Q: The target is a cupredoxin domain-containing protein from Geodermatophilaceae, possibly just one domain of it: MRRWRRGRGAAVAGVALLAVTAGCGGQQPGAARSSASRSVTVEADGTQVIALGETDQYRFTPEEPHVHPGPVRIDFRNTSTTNTHSLAFKPGGPTAEIPFVNPGEKKSIKFDIQTPGEYRFFCTFHESLGQRGVLVVDPS
The starting minibinder has 71 residues: QEIDFEEDKNGLLILTKEQMKEIIKRGRKIIKKRKVKNKKEKYKMLDSLEKQLDKMETFYLSKNMYEYLLQ

Co-folded model of the target and the binder:
């Protein structure tokens, strides 16, 4: 069991919050939108955009988005009327996080990821209720 | 005045219900006392978290969120 207090060995924090208006994700022909990964679109600059949502059942949608190595943006839309949510990765994943998103709001994070693998993410408030997902980075 | 939190192996702070109540209380006090950015956003988030207190006995909070609430 580890104990923590503010100020002990703390690197001053992460700046990692960007608010970015994602275009409606119709960049590719409609075929890409019909696939199992239609919540992931690729912008002209190569950025892989994950449209992440929350259902009222404390679950991310999608729960297992797929990308390839390269730049990623997650656009999280909180459609709950009452619950604040968040988005963080387990250690070994991206350090970018969304500390909170209030009901009806949306927020985004960007990061670059080069190593194929599975990167677990979760809502820090509701993980115990099952609000988790896995970012799958497929080989190029 | 500092709270000692348990920390999980992933770096998350583990809070009891009582600790979460205290954090909400301190966050509201800071907003009232200080010239904080995004007051309305912070109040909305604190109110939402307070409504969750009866649903769970254990809460998780990132260190960044803790700092955001108490700055």
């Amino acid at each position: 069991m580890r104990r923590w207090r503010r100020g002990r060995g703390a690197a001053v924090a992460g700046v990692a919050l960007l608010a970015v208006t994602a275009g409606c994700g119709g960049q590719q022909p409609g075929a890409a939108r019909s696939s199992a990964s239609r919540s992931v679109t690729v912008e002209a600059d190569g950025t892989q955009v994950i449209a992440l949502g929350e259902t009222d059942q404390y679950r991310f949608t999608p729960e297992e988005p797929h990308v390839h190595p390269g730049p990623v943006r997650i656009d999280f839309r909180n459609t709950s009327t009452t619950n604040t949510h968040s988005l963080a990765f387990k250690p070994g994943g991206p350090t970018a996080e969304i500390p909170f998103v209030n009901p009806g709001e949306k927020k985004s994070i960007k990061f670059d990821i080069q190593t194929p693998g599975e990167y677990r993410f979760f809502c820090t408030f509701h993980e115990s209720l099952g609000q988790r997902g896995v970012l799958v980075v497929d080989p190029s | 005045q500092e709270i000692d939190f348990e920390e999980d192996k992933n770096g998350l702070l583990i809070l009891t219900k009582e600790q979460m109540k205290e954090i909400i209380k301190r966050g509201r006090k800071i907003i009232k006392k200080r010239k904080v950015k995004n007051k309305k956003e912070k109040y909305k988030m604190l109110d939402s978290l307070e409504k969750q207190l009866d649903k769970m006995e254990t809460f998780y909070l990132s260190k960044n969120m803790y700092e955001y609430l108490l700055q």
Where do they meet?

A: The binder's first strand pairs with the target's arginine-rich N-terminus around W4. Its second and third helices meet target loops carrying T82 to T84, E97 to P103 and T124 to H126. All structures and changes in binding here are computed, and none is confirmed by measurement. Each mutant is compared with the baseline, the best design so far, which stays unless a mutant beats it.

Q: Take E2G, K44Q and S48I. E2 lies against target R5, K44 meets target N102 and P103, and S48 hydrogen-bonds to target T82 and T84. What happens?

A: The predicted effect is strongly negative, with no reliable placement of the binder. Isoleucine lacks serine's hydroxyl and may crowd that loop, though any of the substitutions could contribute.

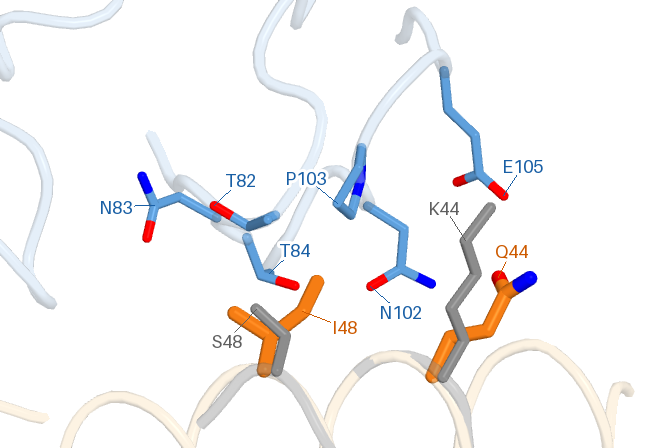
S48I and K44Q overlaid on the baseline near target T82, T84, N102 and P103, with old side chains gray, new ones orange and target residues blue. Each close-up shows one of several predicted models, with close polar atoms joined by dashes; the text goes by what most predictions agree on, which may be fewer bonds.

Q: What about L12M, K55Q and M65L? L12 rests on target F122 and T124, K55 grazes target Y58 and N83, and M65 covers target P99, F100 and F125.

A: This mutant is predicted to bind much more tightly and becomes the baseline. M12 and L65 keep the same partners, while Q55 has no lasting contact. A better hydrophobic fit is possible, but the contacts do not explain the gain.

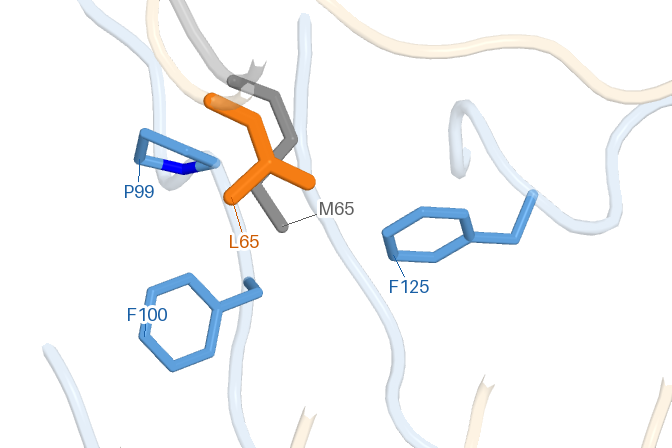
M65L beside target P99, F100 and F125.

Q: And E41Q, Y66W and E67N? E41 touches target F100 and forms a salt bridge with target K107. Y66 lies on target W4 and R6, and E67 pairs with that arginine.

A: They are predicted to weaken binding. Q41 keeps only a backbone hydrogen bond to target N102, W66 and N67 disengage, and the binder moves, losing its strand pairing. Removing acids that face basic residues probably contributes.

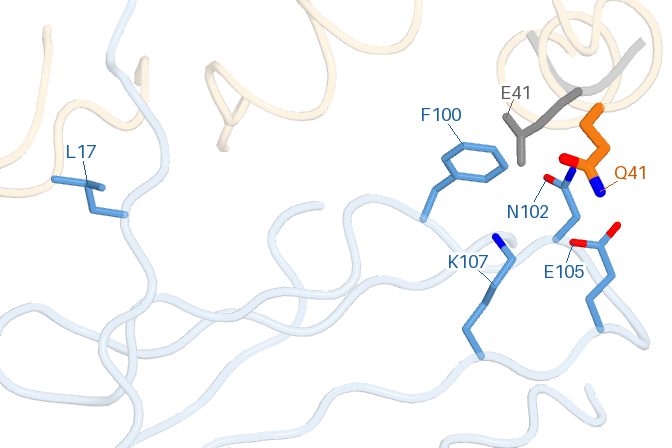
E41Q near target F100, N102, E105 and K107.

Q: How do Q52P, Y66P and E67D fare? Q52 hydrogen-bonds to target N83 and H126, while Y66 and E67 flank target R6.

A: They come out far behind in the prediction. The binder repositions, with P52 against target L129, P66 against target F100 and D67 free. Proline lacks the backbone NH that helices rely on, so both helices may be distorted.

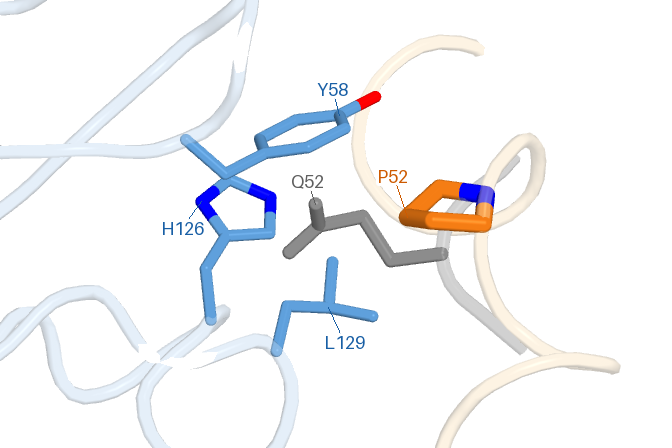
Q52P near target Y58, H126 and L129.

Q: Consider L13V, L49H and M56K. L13 touches target W4, L49 sits against target F125, and M56 brushes target F125 and H126.

A: The combination is predicted to be highly deleterious, and no dependable complex emerges. Putting polar or charged groups beside the target's F125 may spoil a hydrophobic contact.

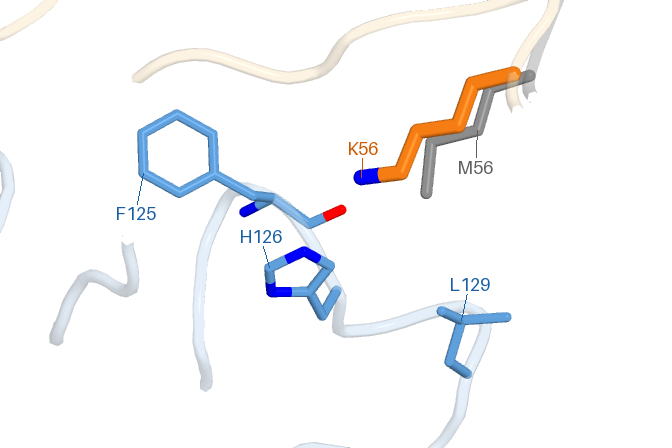
M56K overlaid on the baseline near target F125, H126 and L129.

Q: What follows from E6D, E67A and Y68H? E6 touches target M1, E67 reaches target R6 and V12, and Y68 rests on target F100.

A: Predicted binding is much weaker. D6 still meets M1, but A67 and H68 lose their partners. Giving up a salt bridge and aromatic packing together is the likely cost.

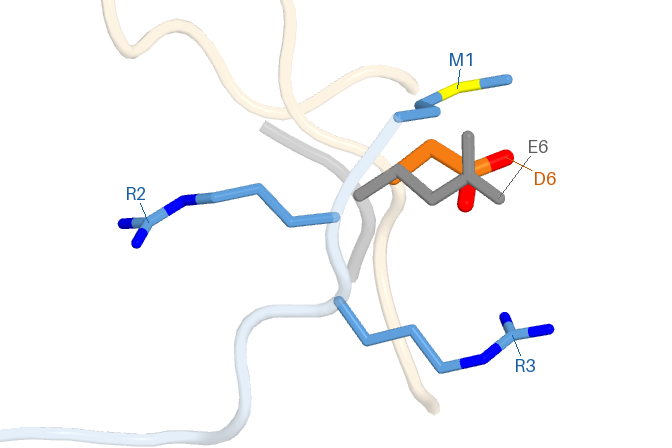
E6D beside target M1, R2 and R3.

Q: And F5Y, Y60L and K63L? F5 pairs its backbone with target W4, K63 also touches W4, and Y60 contacts target T124.

A: The predicted effect is large and negative. L60 gains a backbone hydrogen bond to T124, but Y5 and L63 leave W4, and binder E7 lets go of target R2. The new bond apparently cannot offset the losses.

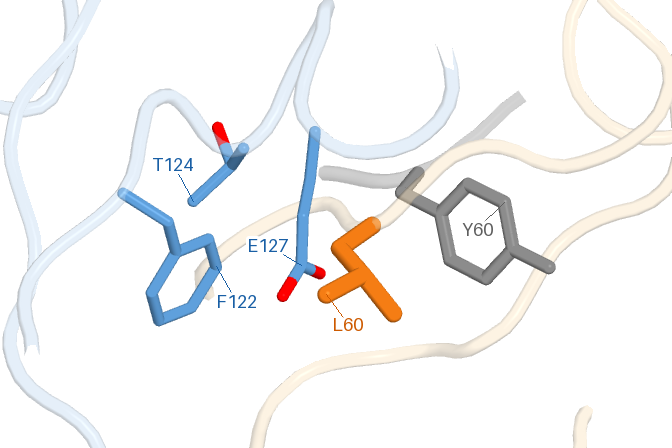
Y60L near target F122, T124 and E127.

Q: What of E6Q, E7D and M12D? E6 meets target M1, E7 has backbone pairing and a salt bridge with target R2, and M12 lies on target F122 and T124.

A: The mutant is predicted to bind far more weakly, and its position is uncertain. Aspartate at 12 would press a charge against an aromatic ring, a plausible penalty.

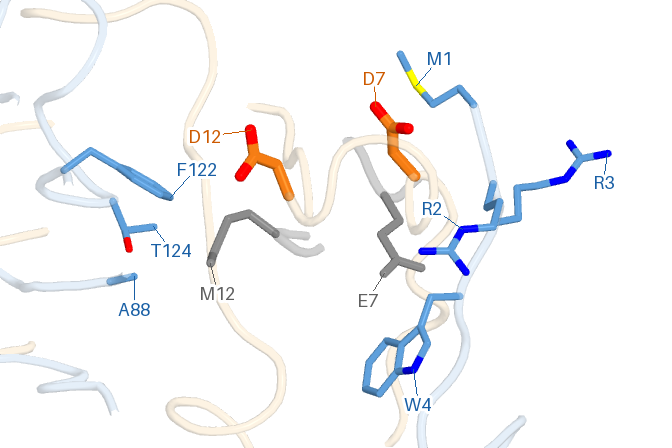
M12D and E7D overlaid on the baseline near target R2, W4, F122 and T124.

Q: Take E7F, S48V and Y60D. E7 pairs with target R2, S48 bonds to target T82 and T84, and Y60 touches target T124.

A: These are predicted to weaken binding greatly. In a shifted arrangement, F7 is unengaged, V48 leans on target N83, T84 and P103, and D60 hydrogen-bonds to target E127 and S128. Like isoleucine, valine cannot replace serine's hydroxyl, which may matter here.

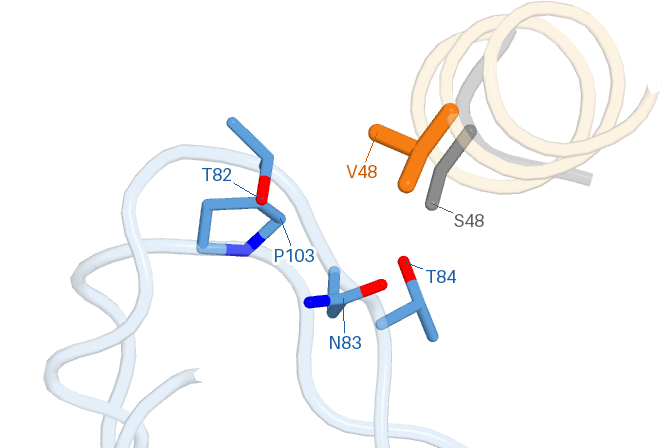
S48V beside target T82, N83, T84 and P103.

Q: How about E2W, E6D and L70A? E2 forms a salt bridge with target R5, E6 touches target M1, and L70 skims target R6.

A: The prediction puts this mutant far behind. W2 lies against target W4 and R5, but D6 and A70 hold nothing, and the strand pairing and E67's salt bridge disappear. Tryptophan packing seems a poor trade for these polar contacts.

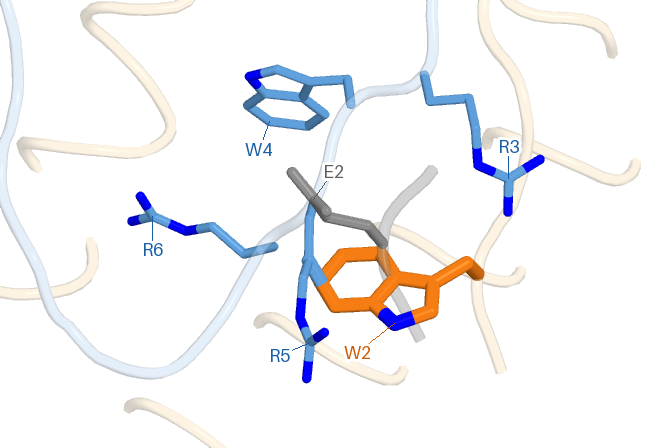
E2W near target W4, R5 and R6.

Q: And E2F, E41Q and L65F? E2 and E41 pair with target R5 and K107 respectively, and L65 covers target P99, F100 and F125.

A: They are predicted to be strongly deleterious. The binder moves, F2 and F65 find no stable partner, and Q41 sits by target N102 and E105. Both salt bridges are gone, and phenylalanine may be too bulky at 65.

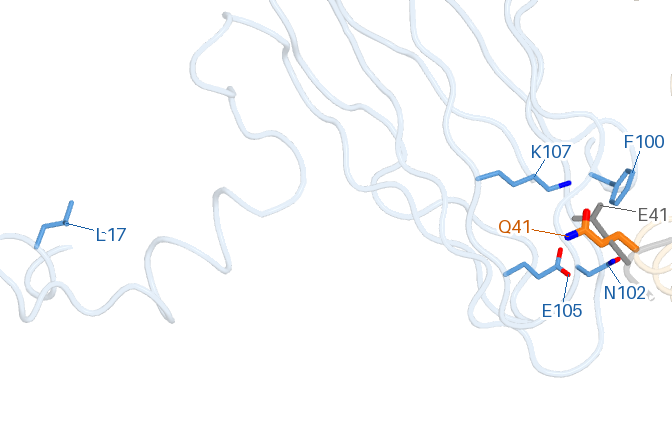
E41Q near target N102, E105 and K107.

Q: What about E6S, M12R and S62T? E6 touches target M1, M12 rests on target F122 and T124, and S62 hydrogen-bonds to target E97.

A: The predicted effect is negative. R12 keeps those partners and adds a salt bridge to target E127, but nears the like charge of target K90. T62 moves to target T124, S6 grazes target G7, and the strand pairing breaks. Those disruptions probably outweigh the new bridge.

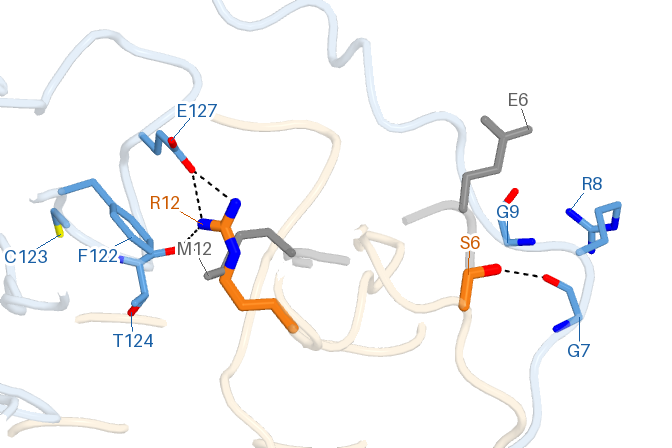
M12R and E6S near target G7, F122, T124 and E127.

Q: Consider E2Q, M45Y and Y60T. E2 pairs with target R5, M45 meets target F100 and N102, and Y60 touches target T124.

A: Binding is predicted to be far weaker, with no trustworthy arrangement to inspect. Tyrosine might not fit where flexible methionine does, but the cause is unresolved.

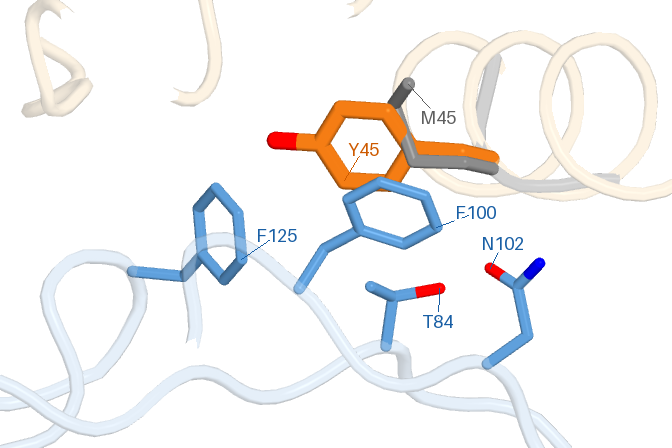
M45Y overlaid on the baseline near target T84, F100, N102 and F125.

Q: How do M12N, S48I and N64D do? M12 lies on target F122, S48 bonds to target T82 and T84, and N64 hydrogen-bonds to target E97.

A: They come out far behind in the prediction, without a well-defined complex. Aspartate would likely repel E97, while the other substitutions remove a hydrophobic side chain and a hydroxyl.

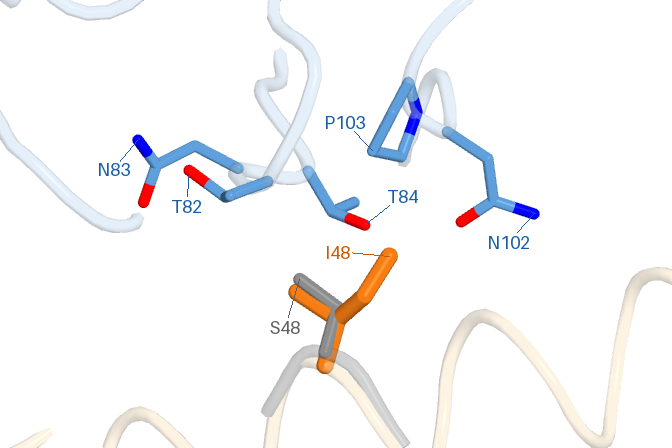
S48I overlaid on the baseline near target T82, N83 and T84.

Q: And E7F, L13M and L65Q? E7 pairs with target R2, L13 touches target W4, and L65 covers target P99, F100 and F125.

A: This set is predicted to be beneficial and becomes the baseline. F7 and M13 disengage as the binder shifts and its strand pairing is lost. However, Q65 hydrogen-bonds to target T124 and the backbone of P99 while still lying against F100. Binder Q55 also bonds to target N83 and H126, and Q52 to target T84. This polar network plausibly outweighs the losses.

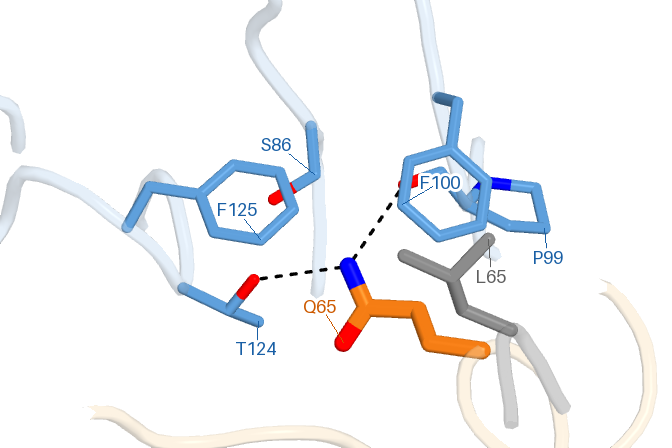
L65Q among target P99, F100, T124 and F125.

Q: What of L49F, Q65N and Y68G? L49 touches target F100 and F125, Q65 links target P99 and T124, and Y68 rests on F100.

A: The predicted effect is strongly negative. The binder shifts, and although N65 keeps the hydrogen bonds, all the substituted positions lose touch with target F100. Uncovering that ring is a likely cause, and glycine may also loosen the helix.

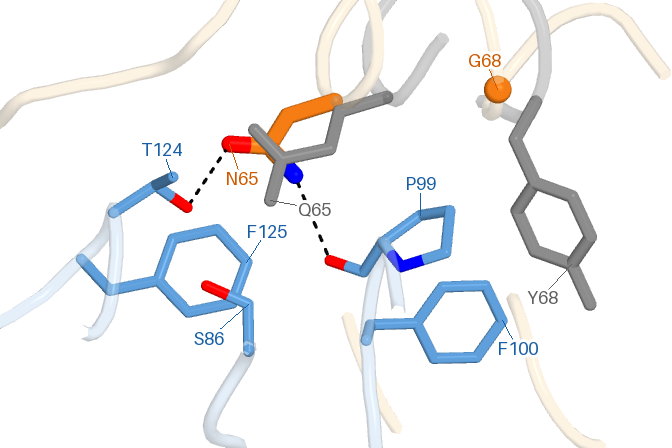
Q65N and Y68G near target P99, F100, T124 and F125.

Q: Take F7E, M13L and M56G. F7 and M13 have no lasting target contact, and M56 touches target F125.

A: The mutant is predicted to bind more tightly and becomes the baseline. E7 pairs with target R2 again, L13 and F5 return to target W4, and D4 forms a salt bridge with target R5. G56 touches nothing. Regaining the strand while keeping Q65 probably explains the gain, though glycine's share is unknown.

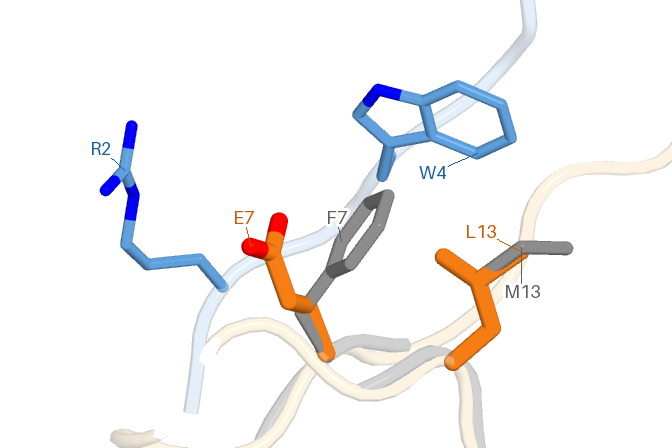
F7E and M13L beside target R2 and W4.

Q: How about E2T, K63T and L69E? They replace residues touching target R5, W4 and F100, respectively.

A: They are predicted to weaken binding sharply. The binder moves, leaving T2 just brushing target R6, T63 free and E69 against target V15 and A16. A carboxylate is probably a poor neighbor for F100.

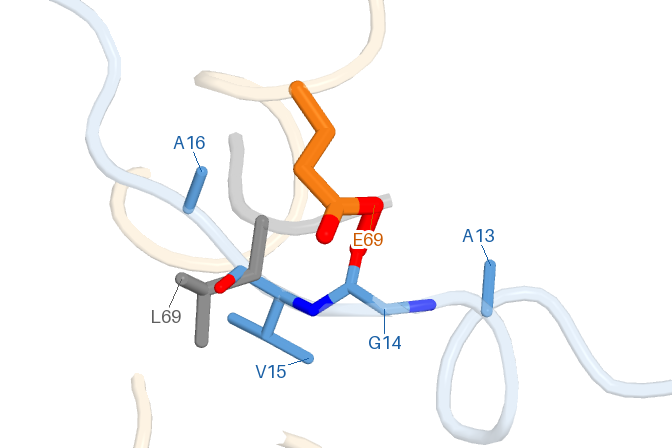
L69E near target V15 and A16.

Q: And Q65F, Y66F and E67D? Q65 bonds to target P99 and T124, Y66 lies on target W4 and R6, and E67 forms a salt bridge with R6.

A: The predicted effect is negative. F65 touches P99 and F100 but cannot make glutamine's hydrogen bonds. F66 and D67 disengage, and the shifted binder loses F5's pairing with target W4. Aspartate may be too short to hold R6.

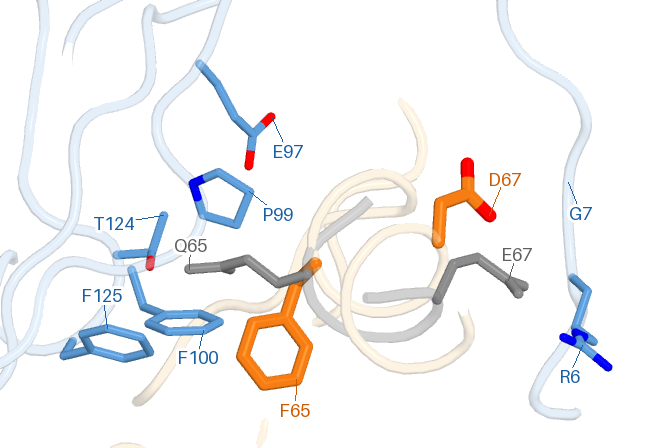
Q65F and E67D near target R6, P99, F100 and T124.

Q: Which design is best overall?

A: The one from the F7E, M13L and M56G mutant. It differs from the start by L12M, K55Q, M56G and M65Q, has a confidently modelled interface and is predicted to bind much more tightly: QEIDFEEDKNGMLILTKEQMKEIIKRGRKIIKKRKVKNKKEKYKMLDSLEKQLDQGETFYLSKNQYEYLLQ

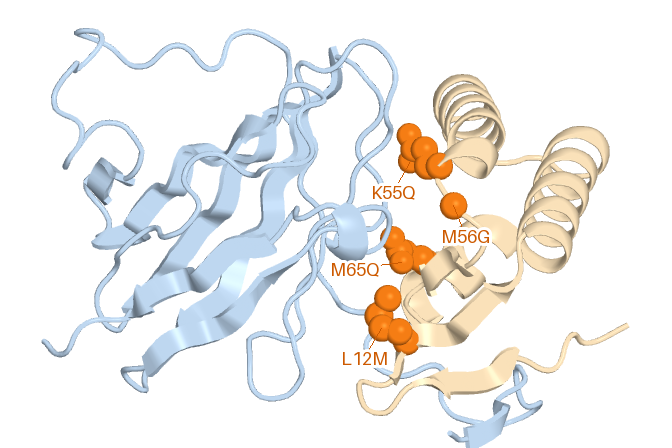
The final complex, with the target pale blue, the binder pale orange and side chains that differ from the start as orange spheres.

Q: What does this target want from a binder?

A: Substitutions came in groups, so individual preferences are inferences. The predictions favor hydrophobic cover for the target's aromatic rings: binder M45, L49, L61, Y68 and L69 around F100 and F125, M12 on F122, and F5, L13 and Y66 on W4. They favor hydrogen-bonding side chains nearby: a small hydroxyl at 48, glutamine at 52, 55 and 65, and S62 and N64 facing target E97.

Acids at binder 2, 4, 6, 7, 41 and 67 suit the target's arginines and K107. Strand pairing through 5 and 7 appears helpful, though one mutant gains without it. The predictions disfavor branched hydrophobic residues at 48, charged or polar ones at 12, phenylalanine at 65, prolines in the helices, and replacing Y60 or E67.